User: The target is a carbohydrate kinase PfkB domain-containing protein from Micrococcales, possibly just one domain of it.

Target sequence: MVVVGDVMLDRDVDGTVERLSPDGPAPVLDVTGTRESPGGAGLAALLCAGSGARATLVAPVAVDEAGHRLTAGLTGRVDLLALPHRGATCTKTRVRSQAQPGS

Starting minibinder: MEFEVVEGGYSAEDYRAAFEAILNRPDLLPPGPRIIIVIVNPEDPDIRRAIEDFIEELRRIARRRGANFTLEVIHSDDGTLIRHVDIR

Backbone model:
């Protein structure tokens, strides 16, 4: 099986909103956790490999911090054929915030 | 509260480079493989053209070798099937 296309670094950022900015209405997020994992074509390849199929992922990967994290998450799990990418690594960041639980 | 930000993405040039790498690796194209294209921006006309050119090259390979391929294009956000092509 060959998987090709937009490989990205998924980030999940959890936090709480404890205060408002003194200069405006924008909330201030206190980050409590961050998780990163391969997304897009990377996730598709991991899912194929997890089902027992041999998956080769063909994707341009940038030489940047996000690209290194992507490569680290894929190496040894799928057959990665990484190509040069001139731009920055694609990222998908999901931010979740809850008010601090009170009593 | 939650929100999502997507930054970056591949240009048509990036897709063409990846497709060329596949076409230059005949060990990746045995008879009957599934090929999955995961795409952020399916409406970009240059990316759509790059995908059409790739399909045509695969069709030539299929005819030359007596092979067939299954190609699917899916959206990166949720895996929604955009296109399914049987190539032979």
């Amino acid at each position: 099986m060959v998987v090709v296309g937009d490989v990205m670094l998924d980030r999940d950022v959890d936090g709480t909103v404890e205060r408002l900015s003194p200069d405006g209405p924008a909330p201030v997020l206190d980050v409590t956790g961050t998780r990163e994992s391969p997304g897009g074509a990377g996730l598709a390849a991991l899912l194929c490999a997890g089902s027992g199929a041999r998956a080769t992922l063909v994707a341009p990967v940038a030489v940047d911090e996000a690209g290194h994290r992507l490569t680290a998450g894929l190496t040894g799990r799928v057959d990665l054929l990484a190509l040069p990418h001139r731009g920055a690594t694609c990222t998908k960041t999901r931010v979740r915030s809850q008010a601090q639980p009170g009593s | 509260m939650e929100f999502e930000v997507v930054e970056g993405g591949y240009s048509a040039e990036d897709y063409r480079a990846a497709f060329e790498a596949i076409l230059n690796r005949p060990d990746l194209l045995p008879p009957g493989p599934r090929i999955i294209i995961v795409i952020v921006n399916p409406e970009d006309p240059d990316i759509r053209r790059a995908i059409e050119d790739f399909i045509e090259e695969l069709r030539r390979i299929a005819r030359r070798r007596g092979a067939n391929f299954t190609l699917e294009v899916i959206h990166s956000d949720d895996g929604t099937l955009i296109r399914h092509v049987d190539i032979r």

All structures here are modelled, and every effect on binding is an estimate untested by experiment.

Is there any binding benefit from G8D+L28N?

Reply: No predicted benefit, and no harm. Binder residue 8 only grazes target Cys90, as glycine or aspartate. The polar Asn28 gives up leucine's packing against target Thr56, while binder Tyr10 gains contacts with target Val7 and Cys90, which may compensate. The starting sequence remains the working design.

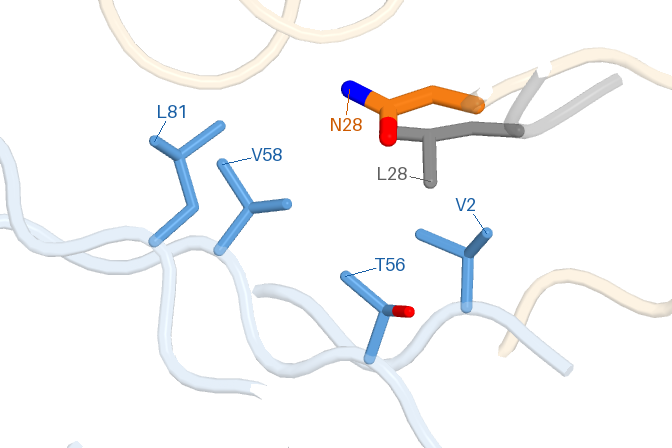
L28N near target Val2, Thr56, Val58 and Leu81, with the old side chain gray, the new one orange and target residues blue. The close-ups each come from a single predicted structure, whose polar contacts are dashed; the discussion ignores those that don't recur across predictions.

User: Does Y10W+D77E make the binder stick better?

Reply: No, predicted binding worsens, so both are discarded. In its binder loop, Trp10 reaches target Val4 and Ala59 but loses tyrosine's packing on His85 and hydrogen bond to the Pro60 backbone. The larger ring may fit poorly, though D77E could contribute despite only skimming target Lys92.

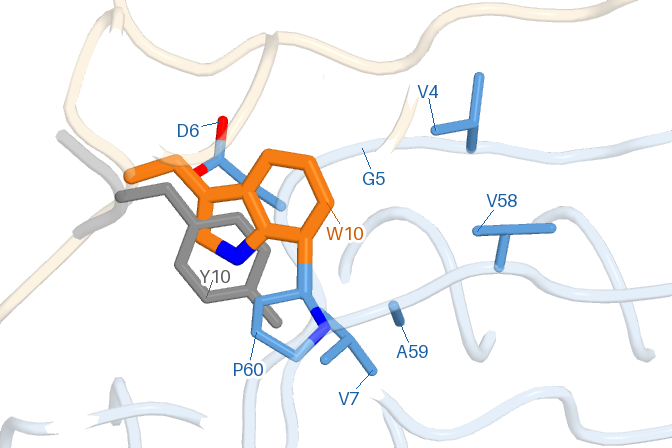
Y10W beside target Gly5, Asp6, Ala59 and Pro60.

User: Would you keep I36L or drop it?

Reply: Either way; predicted binding hardly shifts. This residue in the binder's second strand pairs with target Val2 and Val4 through backbone hydrogen bonds, which both isomers make. Leucine adds packing on target Met1 and Val3 to no evident advantage, so Ile36 stays.

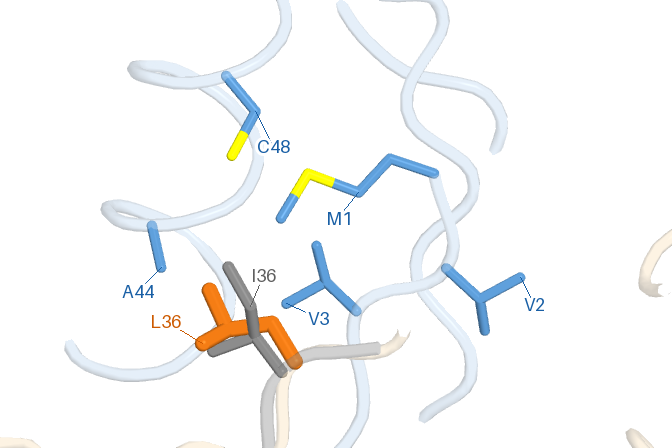
I36L with target Met1, Val2 and Val3.

User: Does M1G+E43D make a better or a worse binder?

Reply: A better one, by prediction, and it becomes the working design. At the start of the binder's first strand, Gly1 keeps the backbone pairing with target Ser97 and trades methionine's packing for another hydrogen bond to that serine. Binder residue 43 has no lasting target contact in either form. Glycine's flexibility may help the terminus settle, but neither mutation is tested alone.

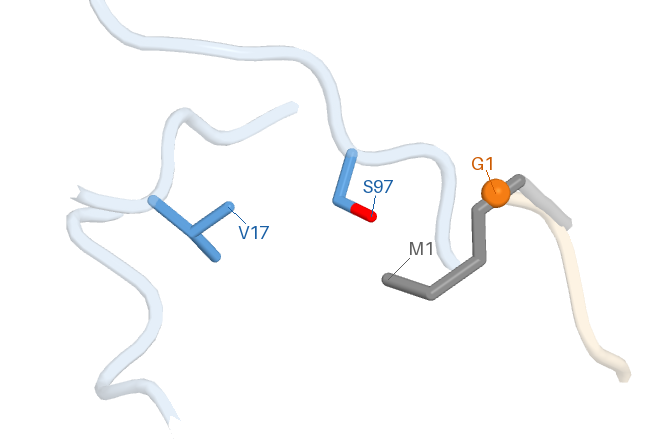
M1G with target Val17 and Ser97.

User: Comment on whether V5I+Y10I favours or disfavours binding.

Reply: It does neither in the models and is set aside. Binder Ile5 pairs with target Thr93 just as valine does. Binder Ile10 still rests on target Gly5, Asp6 and Pro60, but loses His85 and the hydrogen bond to Pro60. New backbone hydrogen bonds, from binder Val40 to target Asp6 and binder Asp77 to target Lys92, may offset that.

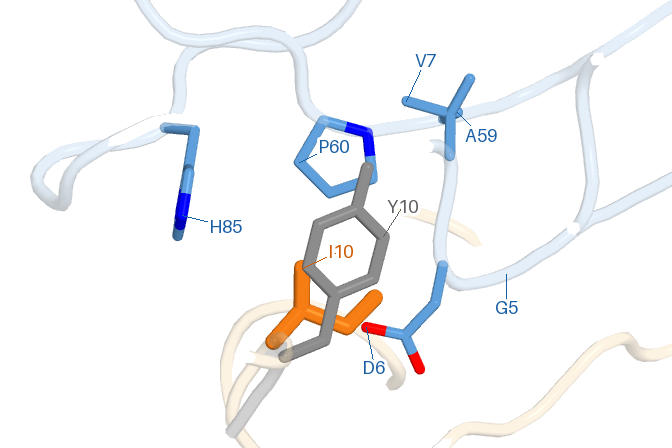
Y10I beside target Gly5, Asp6, Pro60 and His85.

User: Choose one label for P33E: beneficial, detrimental or neutral.

Reply: Beneficial, as predicted, so Glu33 joins the working design. Proline, in the loop before the binder's second strand, makes no sustained target contact. Glutamate lies against target Met1 and hydrogen-bonds to its backbone. A longer, more flexible residue plausibly helps secure this end of the target strand.

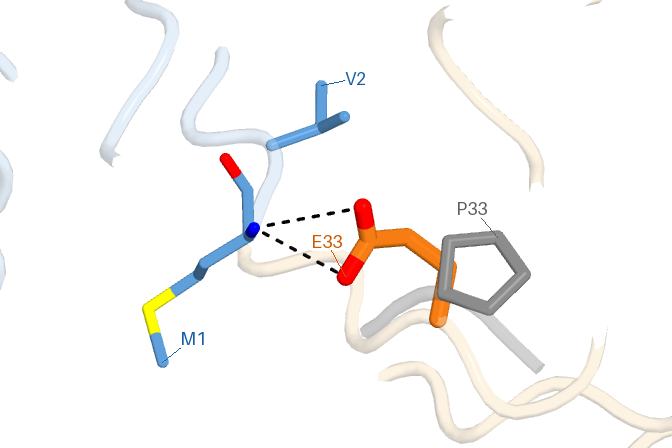
P33E next to target Met1 and Val2.

User: With Glu33 in place, any benefit from I36L?

Reply: Neither benefit nor harm is predicted. Leucine preserves the pairing with target Val2 and Val4, loses the contact isoleucine now has with Met1, and comes with packing between binder Tyr15 and target Gly5. The working design is unchanged.

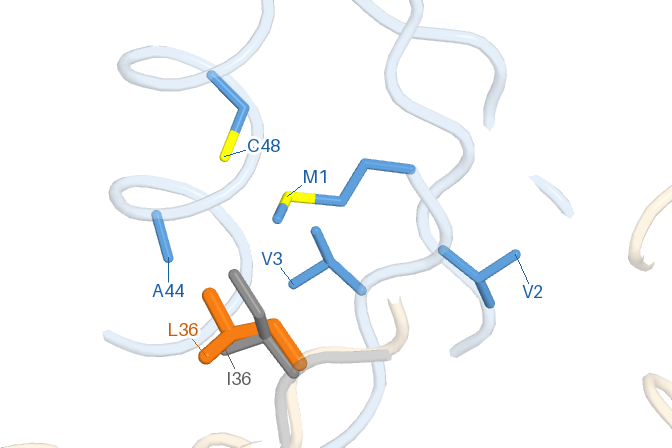
I36L near target Met1, Val2 and Val3.

User: Does A17E+A18L improve binding?

Reply: No, modelled binding stays roughly where it was, and both alanines remain. In the binder's first helix, residue 17 only brushes target Leu83 either way. Leu18 turns alanine's glancing contacts into packing on target Val4, Val58, Ala59, Pro60 and Leu83. However, binder Tyr10 loses target Gly5 and its hydrogen bonds to Asp6 and Pro60 while gaining Cys90, so filling this hydrophobic patch may disturb the neighbouring loop.

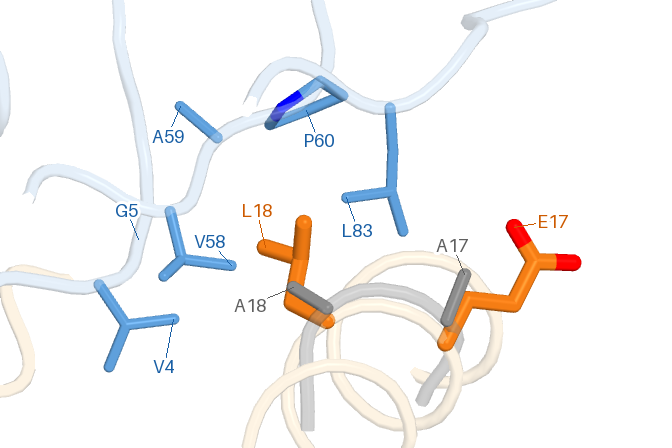
A17E+A18L by target Val4, Val58, Pro60 and Leu83.

User: Would you keep or drop A18E on its own?

Reply: Either would do, since computed binding is similar; Ala18 stays. Glutamate covers much the same patch as leucine and hydrogen-bonds to the backbone of target Gly5. Binder Tyr10 sheds the same contacts as before, picking up target Val7 and Cys90. Extra bulk here seems to exchange contacts without a net gain.

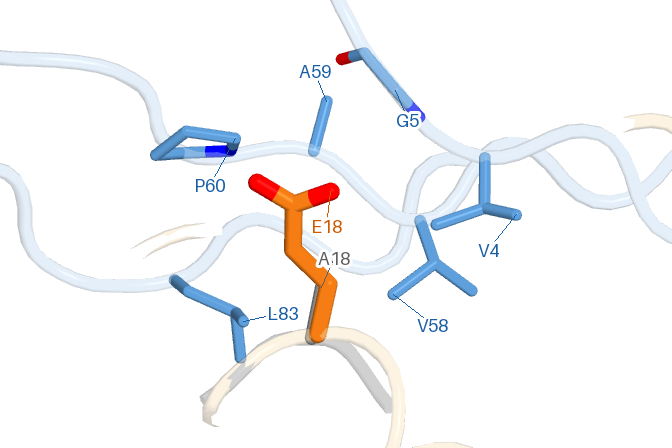
A18E by target Val4, Gly5, Val58, Pro60 and Leu83.

User: Is the binder better or worse with E7D+E13A?

Reply: Neither; it stays comparable in the predictions, and neither mutation is adopted. The shorter binder Asp7 loses a hydrogen bond to target Thr91 but holds the backbone pairing, apparently the part that matters. Binder Ala13 gives up only a faint contact with target Arg86, and binder Tyr15 regains target Gly5.

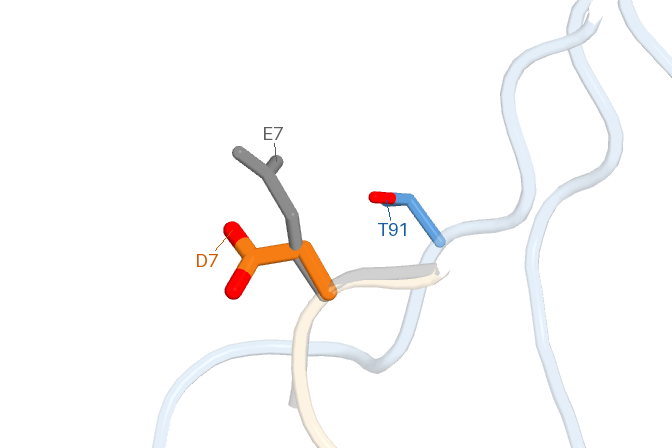
E7D opposite target Thr91.

User: Does E2Q favour or disfavour binding?

Reply: It is predicted to do neither. Glutamine in the binder's first strand still lies against target Arg94 and Arg96, but without a charge it loses the salt bridge to Arg94. That bridge looks dispensable, though the working design retains Glu2.

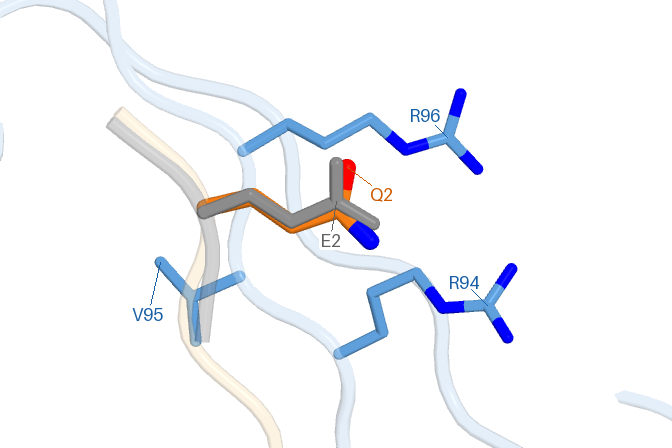
E2Q facing target Arg94, Val95 and Arg96.

User: Is Y15Q+V40S beneficial, detrimental or neutral?

Reply: Beneficial in the models, and this variant is the new working design. Binder Gln15 maintains tyrosine's hydrogen bond to target Asp6. In the loop after the binder's second strand, Ser40 keeps its backbone hydrogen bond to Asp6 and replaces valine's packing with another hydrogen bond. A hydroxyl probably suits that carboxylate better than a nonpolar group does, although the credit belongs to the pair. Binder Tyr10 also shifts toward target Val7 and Cys90, losing Gly5 and its hydrogen bonds to Asp6 and Pro60.

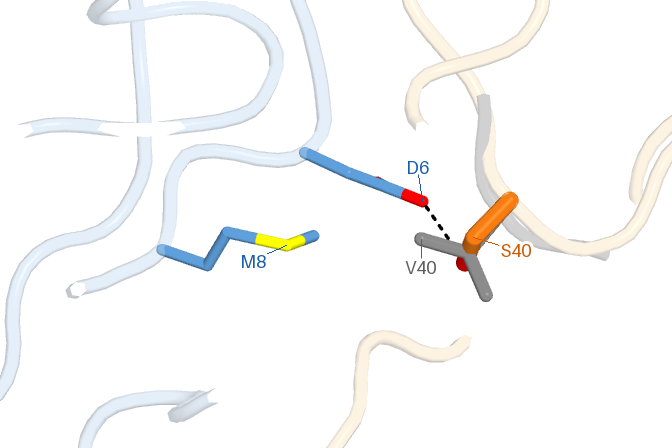
V40S beside target Asp6 and Met8.

User: Any binding benefit from E4L?

Reply: None is expected, nor any harm, so Glu4 stays. Leucine in the binder's first strand loses the salt bridge to target Lys92 but packs against Lys92 and Arg94, whose long carbon chains can accommodate a nonpolar neighbour. Elsewhere, binder Val6 leaves target Lys92 and binder Glu33 reaches target Val2.

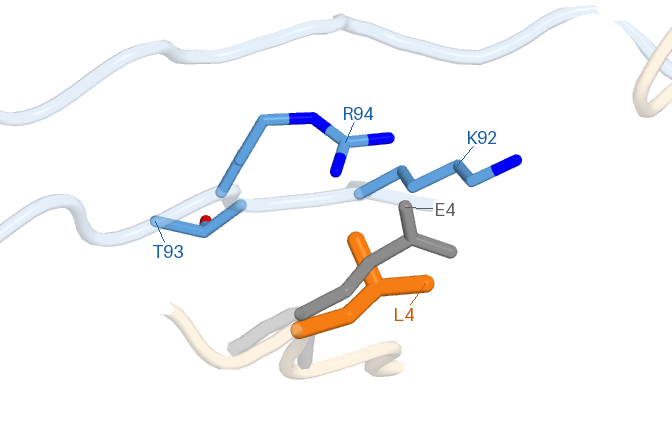
E4L opposite target Lys92, Thr93 and Arg94.

User: Does E7M+I37R make the binder hold on better?

Reply: No, it weakens predicted binding and is rejected. Binder Met7 keeps the pairing with target Thr91. Binder Arg37 abandons isoleucine's packing on target Val4, instead touching Met1 and pairing with Val2 and Val4. Binder Ile35 takes over Arg34's pairing with target Val2, and binder Glu33 loses target Met1. The second strand appears to slip out of register, perhaps to keep a charge off the hydrophobic surface, though Met7 cannot be ruled out.

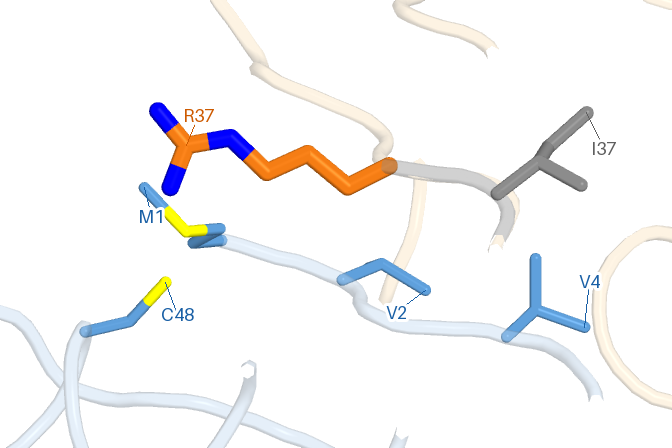
I37R among target Met1, Val2, Val4 and Cys48.

User: Keep F3H or drop it?

Reply: Either way; binding is computed to be about equal, and Phe3 remains. Binder His3 loses phenylalanine's packing on target Val95 but preserves the backbone pairing. Again, the first strand seems to rely mostly on its main chain.

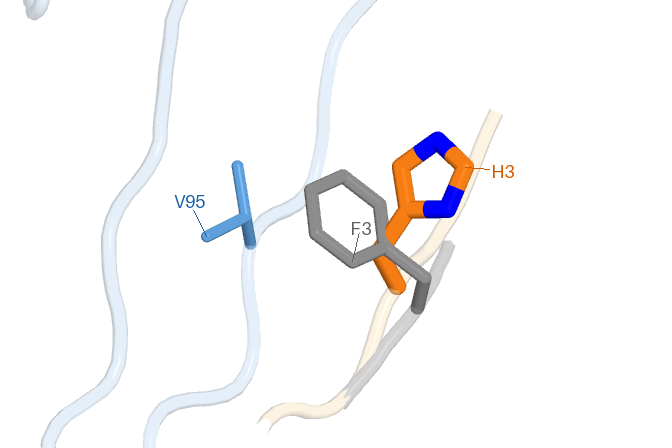
F3H next to target Val95.

User: Does E33R+I36L give a better or a worse binder?

Reply: A comparable one, according to the prediction, so it isn't carried forward. Binder Arg33 loses the hydrogen bond to target Met1 but packs on Met1 and Val2, and binder Leu36 adds target Val3. Binder Glu13 also forms a salt bridge with target Arg86, and binder Leu28 reaches target Val2. Those gains may compensate, but position 33 does not appear to require a negative charge.

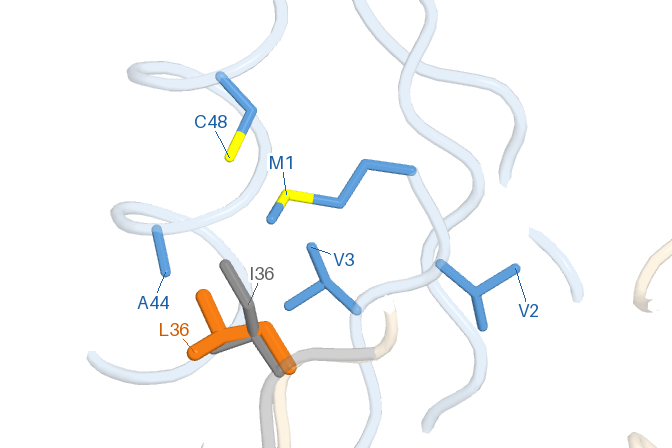
I36L with target Met1, Val2, Val3 and Ala44.

User: Does I36L alone favour or disfavour binding in this working design?

Reply: Neither, in the models. Leucine again adds packing on target Met1 and Val3 over unchanged backbone pairing. Those contacts bring no clear gain, and Ile36 stays.

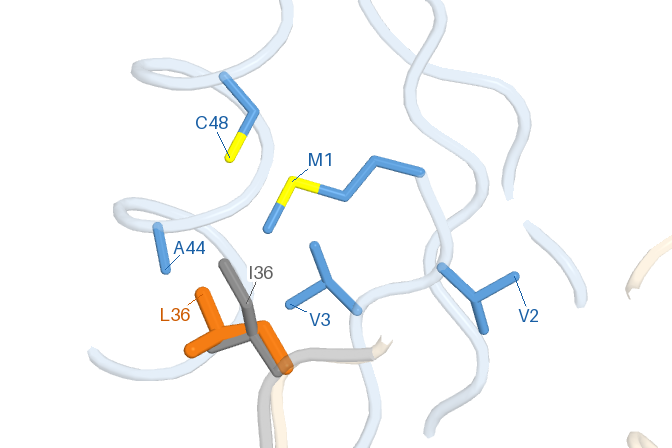
I36L near target Met1, Val3, Ala44 and Cys48.

User: Which label fits E2W+Y10L: beneficial, detrimental or neutral?

Reply: Detrimental, by prediction, so both are discarded. Binder Trp2 touches target Arg96 but loses the packing and salt bridge with Arg94, which binder Glu4 now contacts. Binder Leu10 keeps target Asp6, Pro60 and His85 but loses Cys90 and Val7, including the hydrogen bond to Val7. Since Gln2 and Ile10 are tolerated in earlier variants, neither the lost charge nor the lost ring is a sure explanation.

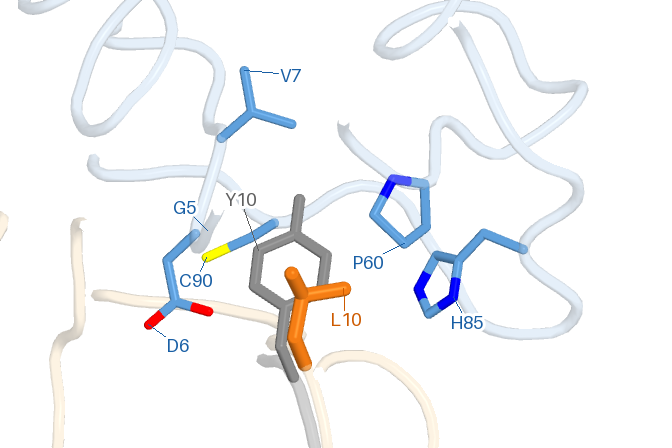
Y10L beside target Asp6, Val7, Pro60, His85 and Cys90.

User: Is there any benefit from E20R+I36L?

Reply: No benefit and no harm are predicted, and the working design stands. Binder residue 20, in the first helix, makes no persistent target contact with either charge. Binder Leu36 shows its familiar packing on target Met1 and Val3 while keeping the strand pairing.

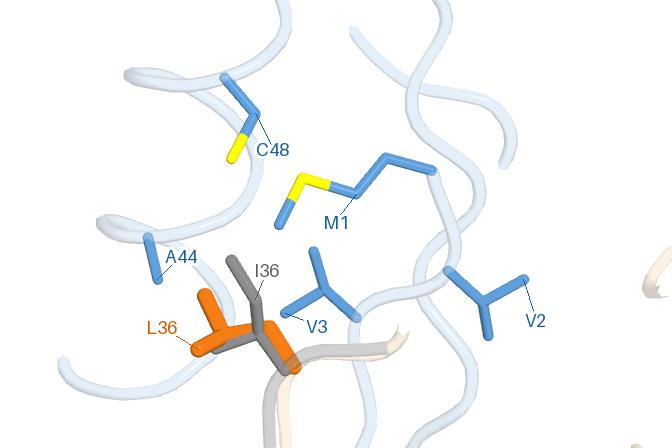
I36L alongside target Met1, Val2 and Val3.

User: Which design is best overall, and what does this target want from a binder?

Reply: The best carries M1G+Y15Q+P33E+V40S+E43D. It is predicted to bind far better than the start, with a confidently modelled interface.

Final sequence: GEFEVVEGGYSAEDQRAAFEAILNRPDLLPPGERIIIVISNPDDPDIRRAIEDFIEELRRIARRRGANFTLEVIHSDDGTLIRHVDIR

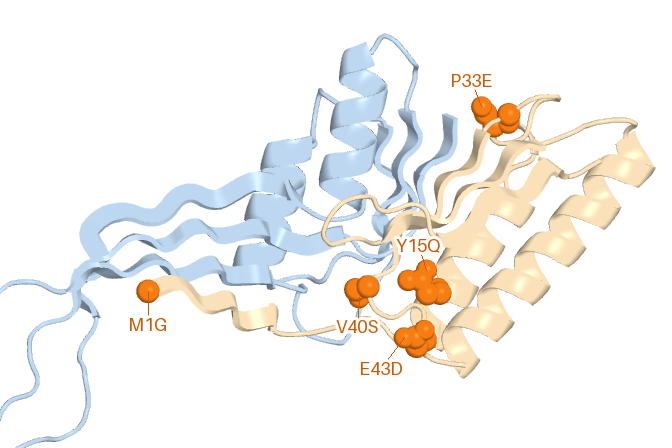
The whole final complex, with the target pale blue, the binder pale orange and side chains that differ from the start as orange spheres.

The predictions favour two binder strands paired with the target's backbone. Binder residues 1, 3, 5 and 7 run along target Ser97, Val95, Thr93 and Thr91, and that strand tolerates several side-chain changes, including loss of either salt bridge from Glu2 or Glu4. Binder Arg34, Ile36 and Val38 pair with target Val2, Val4 and Asp6, with isoleucine or leucine serving equally at 36.

Between those strands, the models favour nonpolar binder residues at 19, 21, 22 and 37 over target Val2, Val4, Val58 and Leu83, with Tyr10 spanning Asp6, Val7, Pro60, His85 and Cys90. The predicted gains come with small residues at binder positions 1 and 40, hydrogen-bonding partners for target Asp6 at 15 and 40, and a long side chain in place of proline at 33 to reach target Met1. Only that last change is isolated.

Extra bulk at binder position 18 brings no predicted gain. The changes to be wary of are arginine at 37, methionine at 7, tryptophan at 2, tryptophan or leucine at 10, and glutamate at 77, though each is seen only in a disfavoured pair. The clearest structural warning is a shift in the second strand's register.